Researcher: A helical phenylalanine on the target, a DUF952 domain-containing protein from Streptomyces, lies against all three binding loops of this nanobody.

The target sequence: MPEPTPTPDPSLTPTPDPTTPILHLTERVLWDEARARGVYEMSTRGRTLQEEGFVHCSTAAQLPATAATFYADLDDLVVLVIDPALLGVPVRYEAARPGGEEFPHVYGPIPVAAVVEARAWPQA

The starting nanobody: QLQLVESGGGLVQAGGSMRLSCAASRNTFVLLMGWHRQAPGKQRELVAKIIDRSTSYADSVKGRFTISRDNTKNTVYLQMNSLKVEDTAVYYCAASYYDVPAIYWGQGTQVTVSS

Modelled complex:
């Protein structure tokens, strides 16, 4: 007999479905360079995947605050819509501190083929 | 918890220089660090910020102030040259890291520029 589905604990954020698309805000020039190479290896602003250890990503709900906080001074931004099933590297939802808001982190290079859409930010 | 400790404020004559420092607590890399100021009767305004290696400045301080950081100490500096009486304000250190896009503030340090 199947057990009843537990009621979600309001103090815990559910781990998103691994097939849920994740988003990455970046500068168009960095995306254009990645398209030429076939792989995206930046993390955020001027930090690389190698320096950070993972690519910082966002859910759709998290993206506006990320843009306002870290990218308000830049024009010509793009949002990479990433299909986690196409990544080939781990995605972990992690917080900066225990009990904090969890953000998706991609632990490895992002193949250009895993980016199913690149759209302007803000959308026109 | 991110804690910010400012130092370096005080009294300086117009035309002089001053350097502010702000150290973040021993945490992981802090992506955004910067300085805001609030003069009496005015709203707090951005002075300078640094996001990793990229800097930006308010028009009123461009060419006179320089922001820099020491990532090994998680410390940001504001070098203030050619100071004017209108630079008088409480200067607040500000910081954010990517996973917490809220801005963390220091307690502020008074800078007073006398004519």

How do they meet?

Modeller: All structures and outcomes here are predictions from a structure model, and none is an assay measurement. Numbering is sequential along each chain and follows no antibody scheme. That phenylalanine is target F70, touched by binder L31 and L32 in CDR1, I51 in CDR2 and S96 in CDR3. The nanobody also meets a target loop running from T44 to R47, and the target histidines H56 and H105. Each variant is compared with its parent, the best design so far.

Researcher: What does I51Q do in CDR2?

Modeller: It is expected to hurt. Binder I51 rests against target R45 and F70, whereas the glutamine variant has no reliably predicted pose. A polar amide is probably a poor partner for an aromatic ring and the hydrocarbon stem of an arginine.

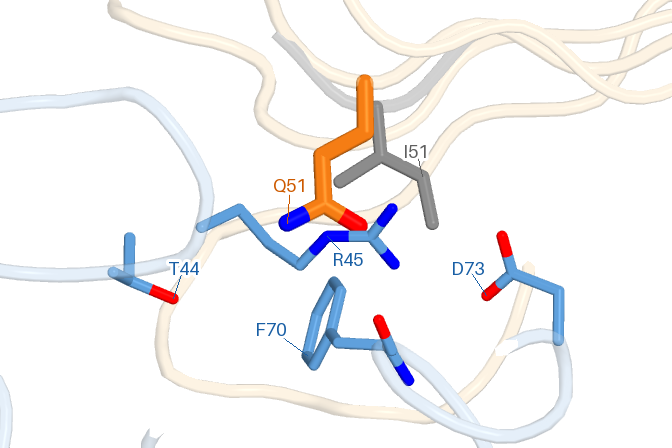
I51Q is laid onto the parent's pose near target R45 and F70, with the old side chain gray, the new one orange and target residues blue. Dashes in these pictures mark polar contacts in a single prediction; some don't hold up in repeat predictions, and the text doesn't count them.

Researcher: And D52S, next door?

Modeller: That mutation is also expected to hurt. Binder D52 only grazes target G46, yet with serine the complex cannot be placed with confidence. So faint a contact does not explain the result.

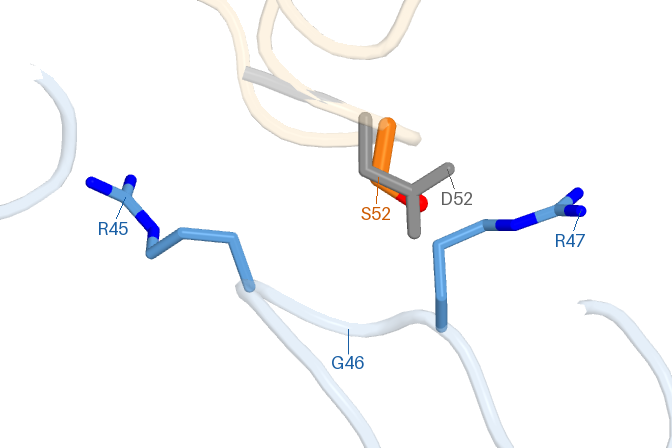
D52S is shown beside target R45, G46 and R47.

Researcher: How does L32I fare in CDR1?

Modeller: The swap is expected to hurt. Binder L32 lies against target T69 and F70, and with isoleucine the pose becomes uncertain. Both side chains are hydrophobic and equal in size, so branching closer to the backbone may spoil the fit.

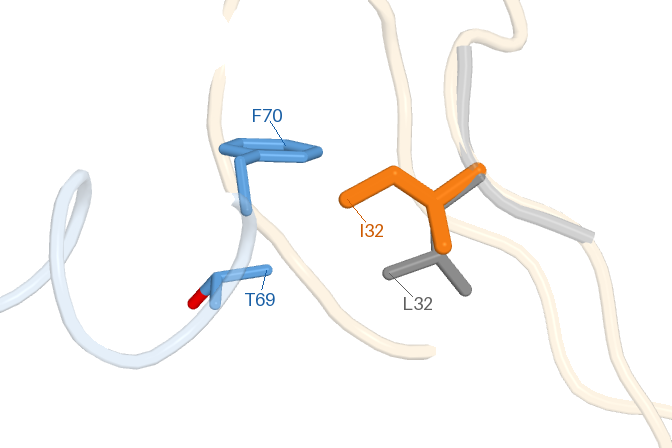
L32I is overlaid on the parent's pose by target T69 and F70.

Researcher: What about D99W in CDR3?

Modeller: Tryptophan there is expected to hurt. Binder D99 hydrogen-bonds to target H56 and H105 and touches F103, while the variant finds no dependable pose. A bulky indole cannot accept hydrogen bonds as a carboxylate does, and it may crowd the histidines.

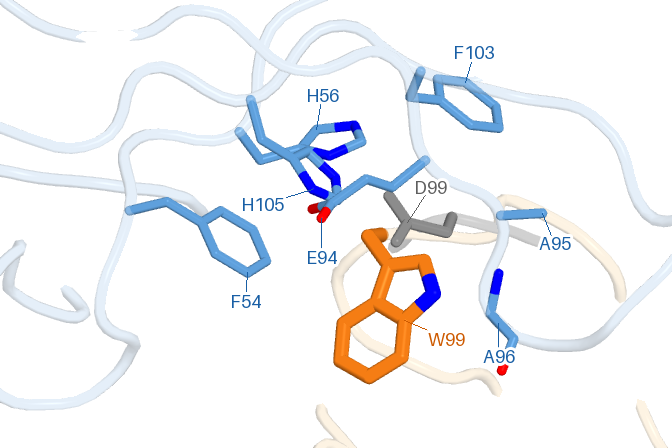
D99W appears among target residues including H56, F103 and H105.

Researcher: Back in CDR1, what comes of L31R?

Modeller: It is expected to hurt. Binder L31 contacts target T44 and F70, and arginine leaves the docking unresolved. It would bring a long, positive side chain close to target R45 and R47, so both size and charge could count against it.

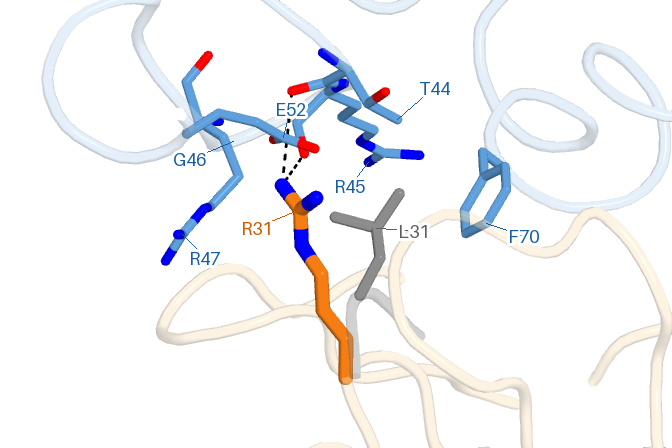
L31R is drawn with target T44, R45, R47 and F70.

Researcher: What happens with Y98H in CDR3?

Modeller: It is expected to make little difference, so the parent stays. Binder Y98 touches target T44 and H56. Histidine keeps T44 and trades H56 for a hydrogen bond to target E52, while binder D99 loses contact with target F103. The gains and losses may roughly cancel.

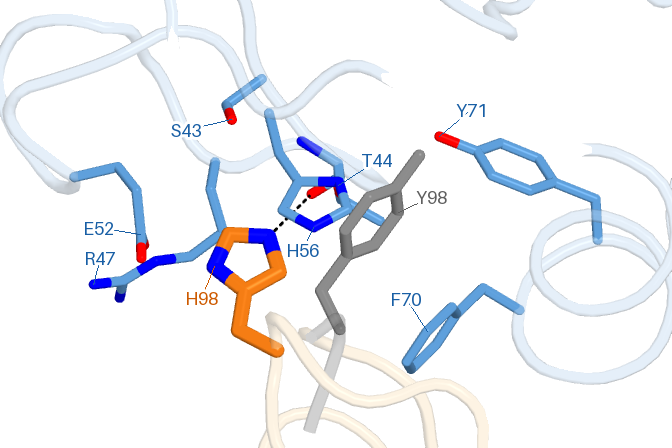
Y98H is shown near target T44, E52 and H56.

Researcher: How about I51P?

Modeller: Proline is expected to hurt. The parent's isoleucine covers target R45 and F70, but no trustworthy pose emerges for this variant. Proline has less reach and constrains the backbone, either of which could disturb that packing.

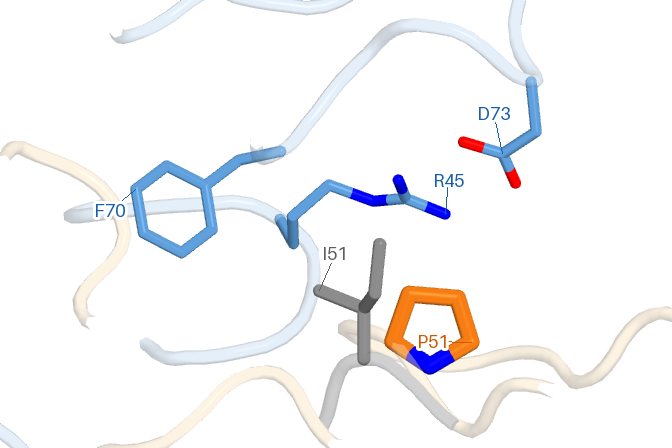
P51 from the I51P variant is laid onto the parent's pose near target R45, F70 and D73.

Researcher: And P101N in CDR3?

Modeller: This one is expected to help, and the variant becomes the parent. Binder P101 touches target A65 and T69, with a backbone hydrogen bond to T69. Asparagine keeps only A65, but binder Y98 gains contact with target Y71. Removing the rigid proline may let CDR3 seat its tyrosine better.

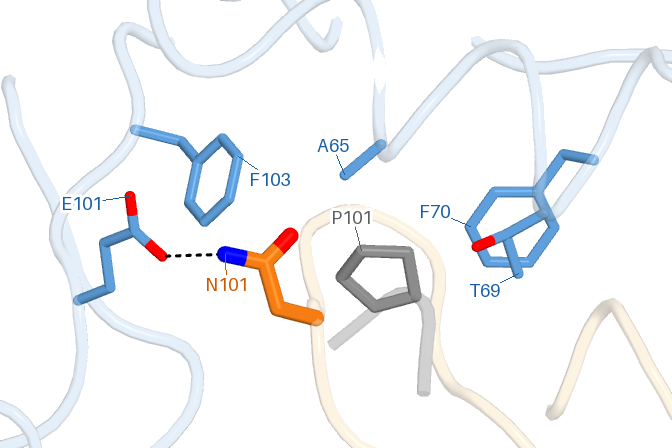
P101N is shown with target A65, T69 and F70.

Researcher: On that parent, what does Y98W do?

Modeller: It is expected to hurt. Binder Y98 now nestles among target T44, H56, T66, F70 and Y71, hydrogen-bonding to Y71. Tryptophan loses that bond and the F70 contact, although binder L31 gains target T44 and binder V100 gains target T69 and F70. The pocket seems to suit a single ring with a polar tip.

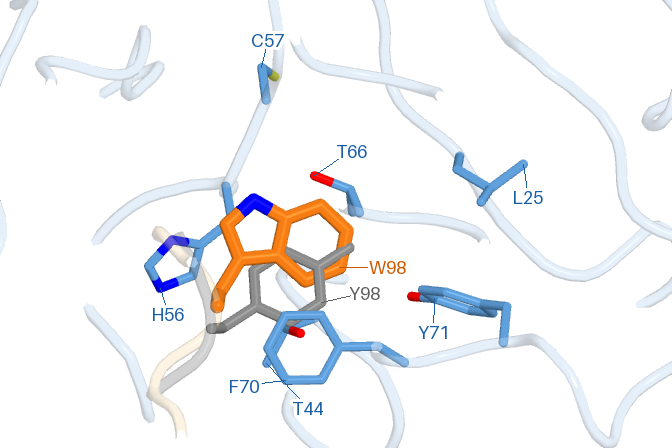
Y98W sits amid target T44, H56, T66, F70 and Y71.

Researcher: What about Y97N, one position earlier?

Modeller: Asparagine is expected to hurt. Binder Y97 only brushes target F70 and A96, and N97 brushes F70 alone. Elsewhere, binder L31 gains target R45, but binder S54 loses its hydrogen bond to R45 and binder Y98 loses target Y71. The harm may therefore be indirect.

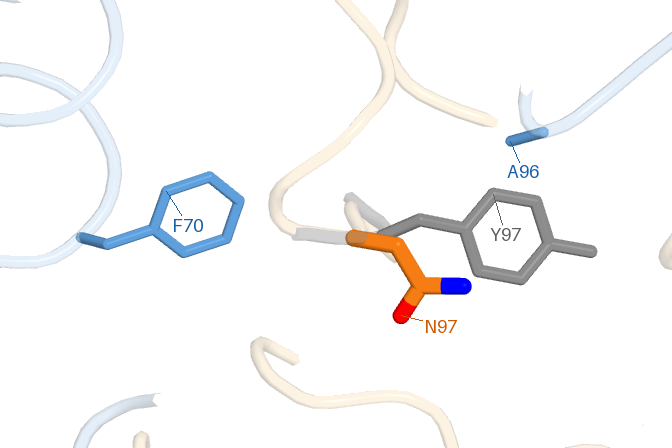
Y97N is drawn beside target F70 and A96.

Researcher: And Y97A?

Modeller: It is expected neither to help nor to hurt, and is not kept. Alanine retains the faint touch on target F70 without reaching A96, and binder Y98 loses target Y71. The ring at position 97 appears dispensable.

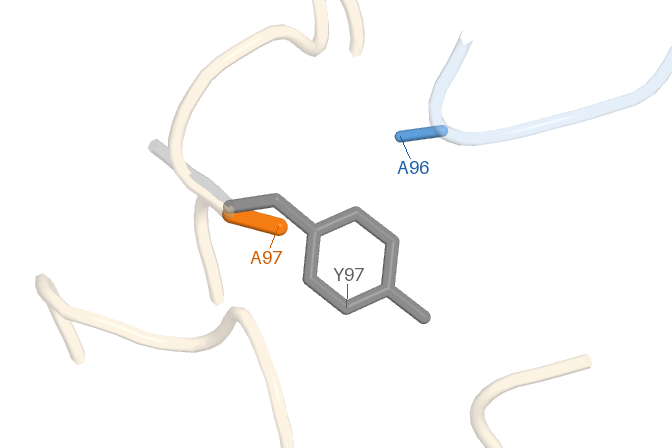
Y97A is shown near target A96.

Researcher: How does D99N compare with the parent?

Modeller: The amide is expected to hurt. Binder D99 hydrogen-bonds to target H56 and H105, whereas asparagine bonds to target T66 instead, still touching F103. Since the two side chains are nearly the same size, the histidines probably favor the carboxylate's charge and its two acceptor oxygens.

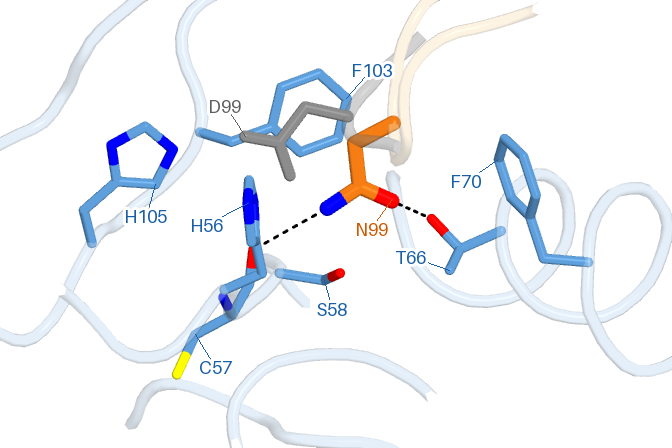
D99N appears with target H56, T66, F103 and H105.

Researcher: What does Y97I give?

Modeller: Isoleucine is expected to help, and it joins P101N in the parent. It skims target F70 and gives up tyrosine's light touch on A96, while binder D52 loses its packing against target G46. These contacts do not explain the gain. Unlike asparagine and alanine, though, it leaves binder Y98 against target Y71, so it may support the loop's shape.

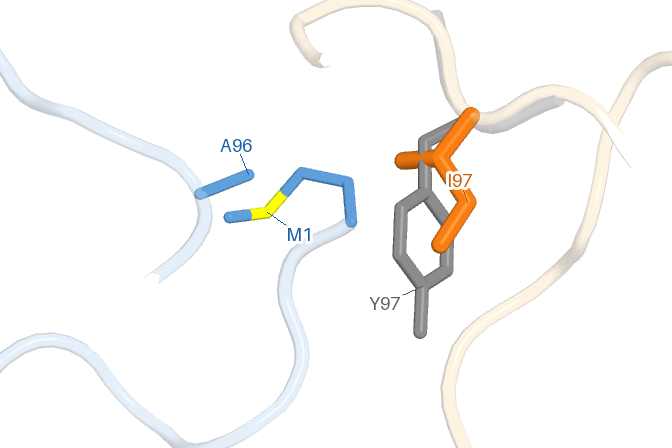
Y97I is drawn with target M1 and A96.

Researcher: What about V30P in CDR1?

Modeller: It is expected to help and is carried forward too. Neither valine nor proline makes steady contact with the target, but neighboring binder L31 gains packing against target T44 and R45. Proline may hold CDR1 in a shape that presents the leucine well.

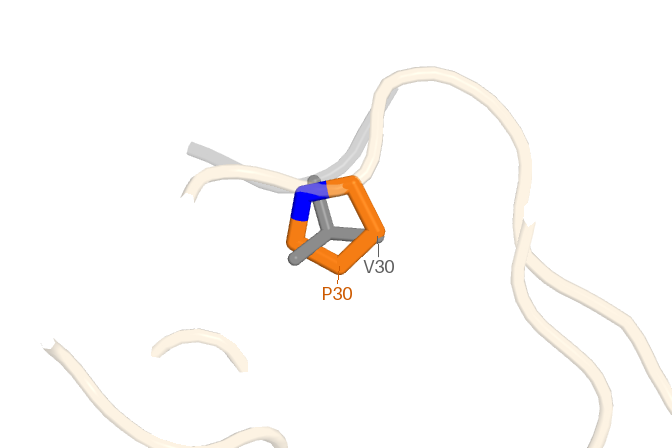
V30P is shown with no target residue near enough to draw.

Researcher: With those mutations in place, how does I51N fare?

Modeller: It is expected to hurt badly. Isoleucine's packing against target R45 and F70 gives way to a complex with no reliable pose. Taken with glutamine and proline, this suggests that the position needs a sizeable hydrophobic side chain.

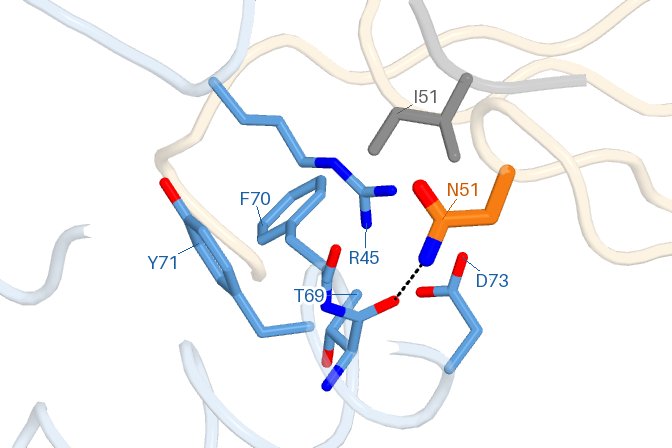
I51N is shown near target R45, F70 and D73.

Researcher: And F29L in CDR1?

Modeller: Leucine is expected to hurt a great deal. Binder F29 lies against target R47, while L29 makes only a backbone hydrogen bond to it. Binder L31 loses target T44, and binder R69 comes close to the likewise positive target R47. An aromatic face can attract an arginine's charged group, which may be what leucine fails to replace.

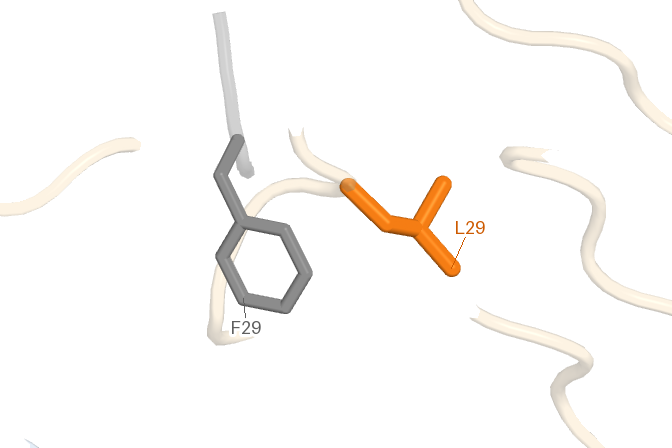
F29L is shown with the parent laid onto the new pose and no target residue close enough to draw.

Researcher: What follows from Y98G?

Modeller: It is expected to hurt severely. Tyrosine fills the space among target T44, H56, T66, F70 and Y71, while glycine scarcely reaches T44, H56 and F70. The pose shifts: binder F29 and P30 gain backbone hydrogen bonds to target R47, binder R69 approaches that same positive residue, and binder S54 loses its bond to target R45. The ring probably anchors the nanobody's orientation.

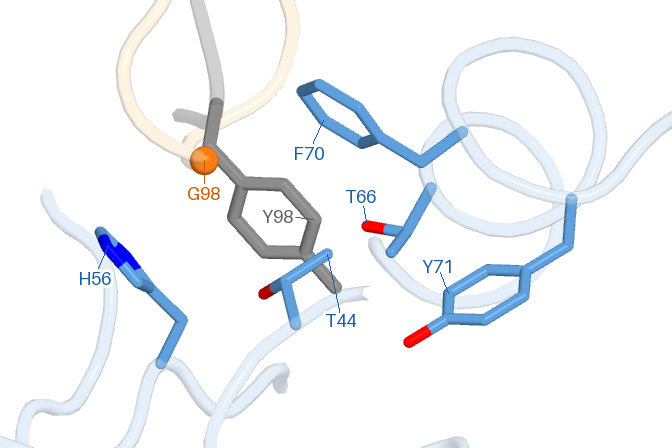
Y98G is drawn among target T44, H56, T66, F70 and Y71.

Researcher: How about D52H in CDR2?

Modeller: Histidine is expected to hurt greatly. In this parent, binder D52 rests on target G46. Histidine touches both R45 and G46 and hydrogen-bonds to the R45 backbone, but binder S54 loses its bond to R45. As serine is also unfavorable here, a negative charge near target R45 and R47 may matter more than added contact.

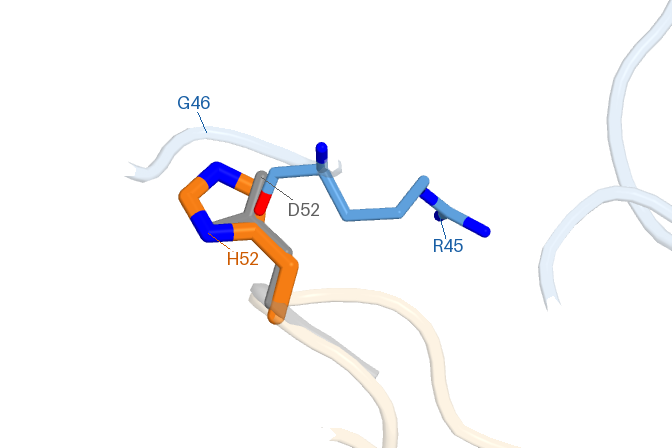
D52H is shown beside target R45 and G46.

Researcher: Which design comes out best overall?

Modeller: The one carrying V30P/Y97I/P101N. Together these mutations are expected to help greatly relative to the start, and the interface is predicted with confidence.

Its sequence: QLQLVESGGGLVQAGGSMRLSCAASRNTFPLLMGWHRQAPGKQRELVAKIIDRSTSYADSVKGRFTISRDNTKNTVYLQMNSLKVEDTAVYYCAASIYDVNAIYWGQGTQVTVSS

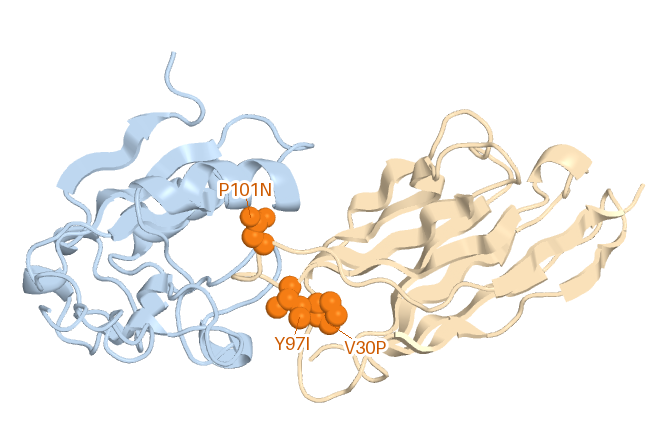
The whole final complex shows the target in pale blue and the binder in pale orange, with the V30P/Y97I/P101N side chains as orange spheres.

Researcher: So what does this target want from a binder?

Modeller: The predictions favor hydrophobic cover for target F70 from binder L31, L32 and I51, with S96 alongside. Along the target's arginine-bearing loop, they favor an aromatic binder F29 against R47, an acidic D52 beside G46 and an S54 hydrogen bond to R45. In CDR3, Y98 fills the pocket by target Y71, although histidine does about as well in the starting design. Binder D99 offers a carboxylate to target H56 and H105, and binder Y104 hydrogen-bonds to target R97.

Around that core, they favor binder P30, I97 and N101, which probably act through loop shape. The things to avoid are polar residues or proline at binder position 51, arginine at 31, isoleucine at 32, asparagine at 97, tryptophan or glycine at 98, and losing the ring at 29 or the acid at either 52 or 99.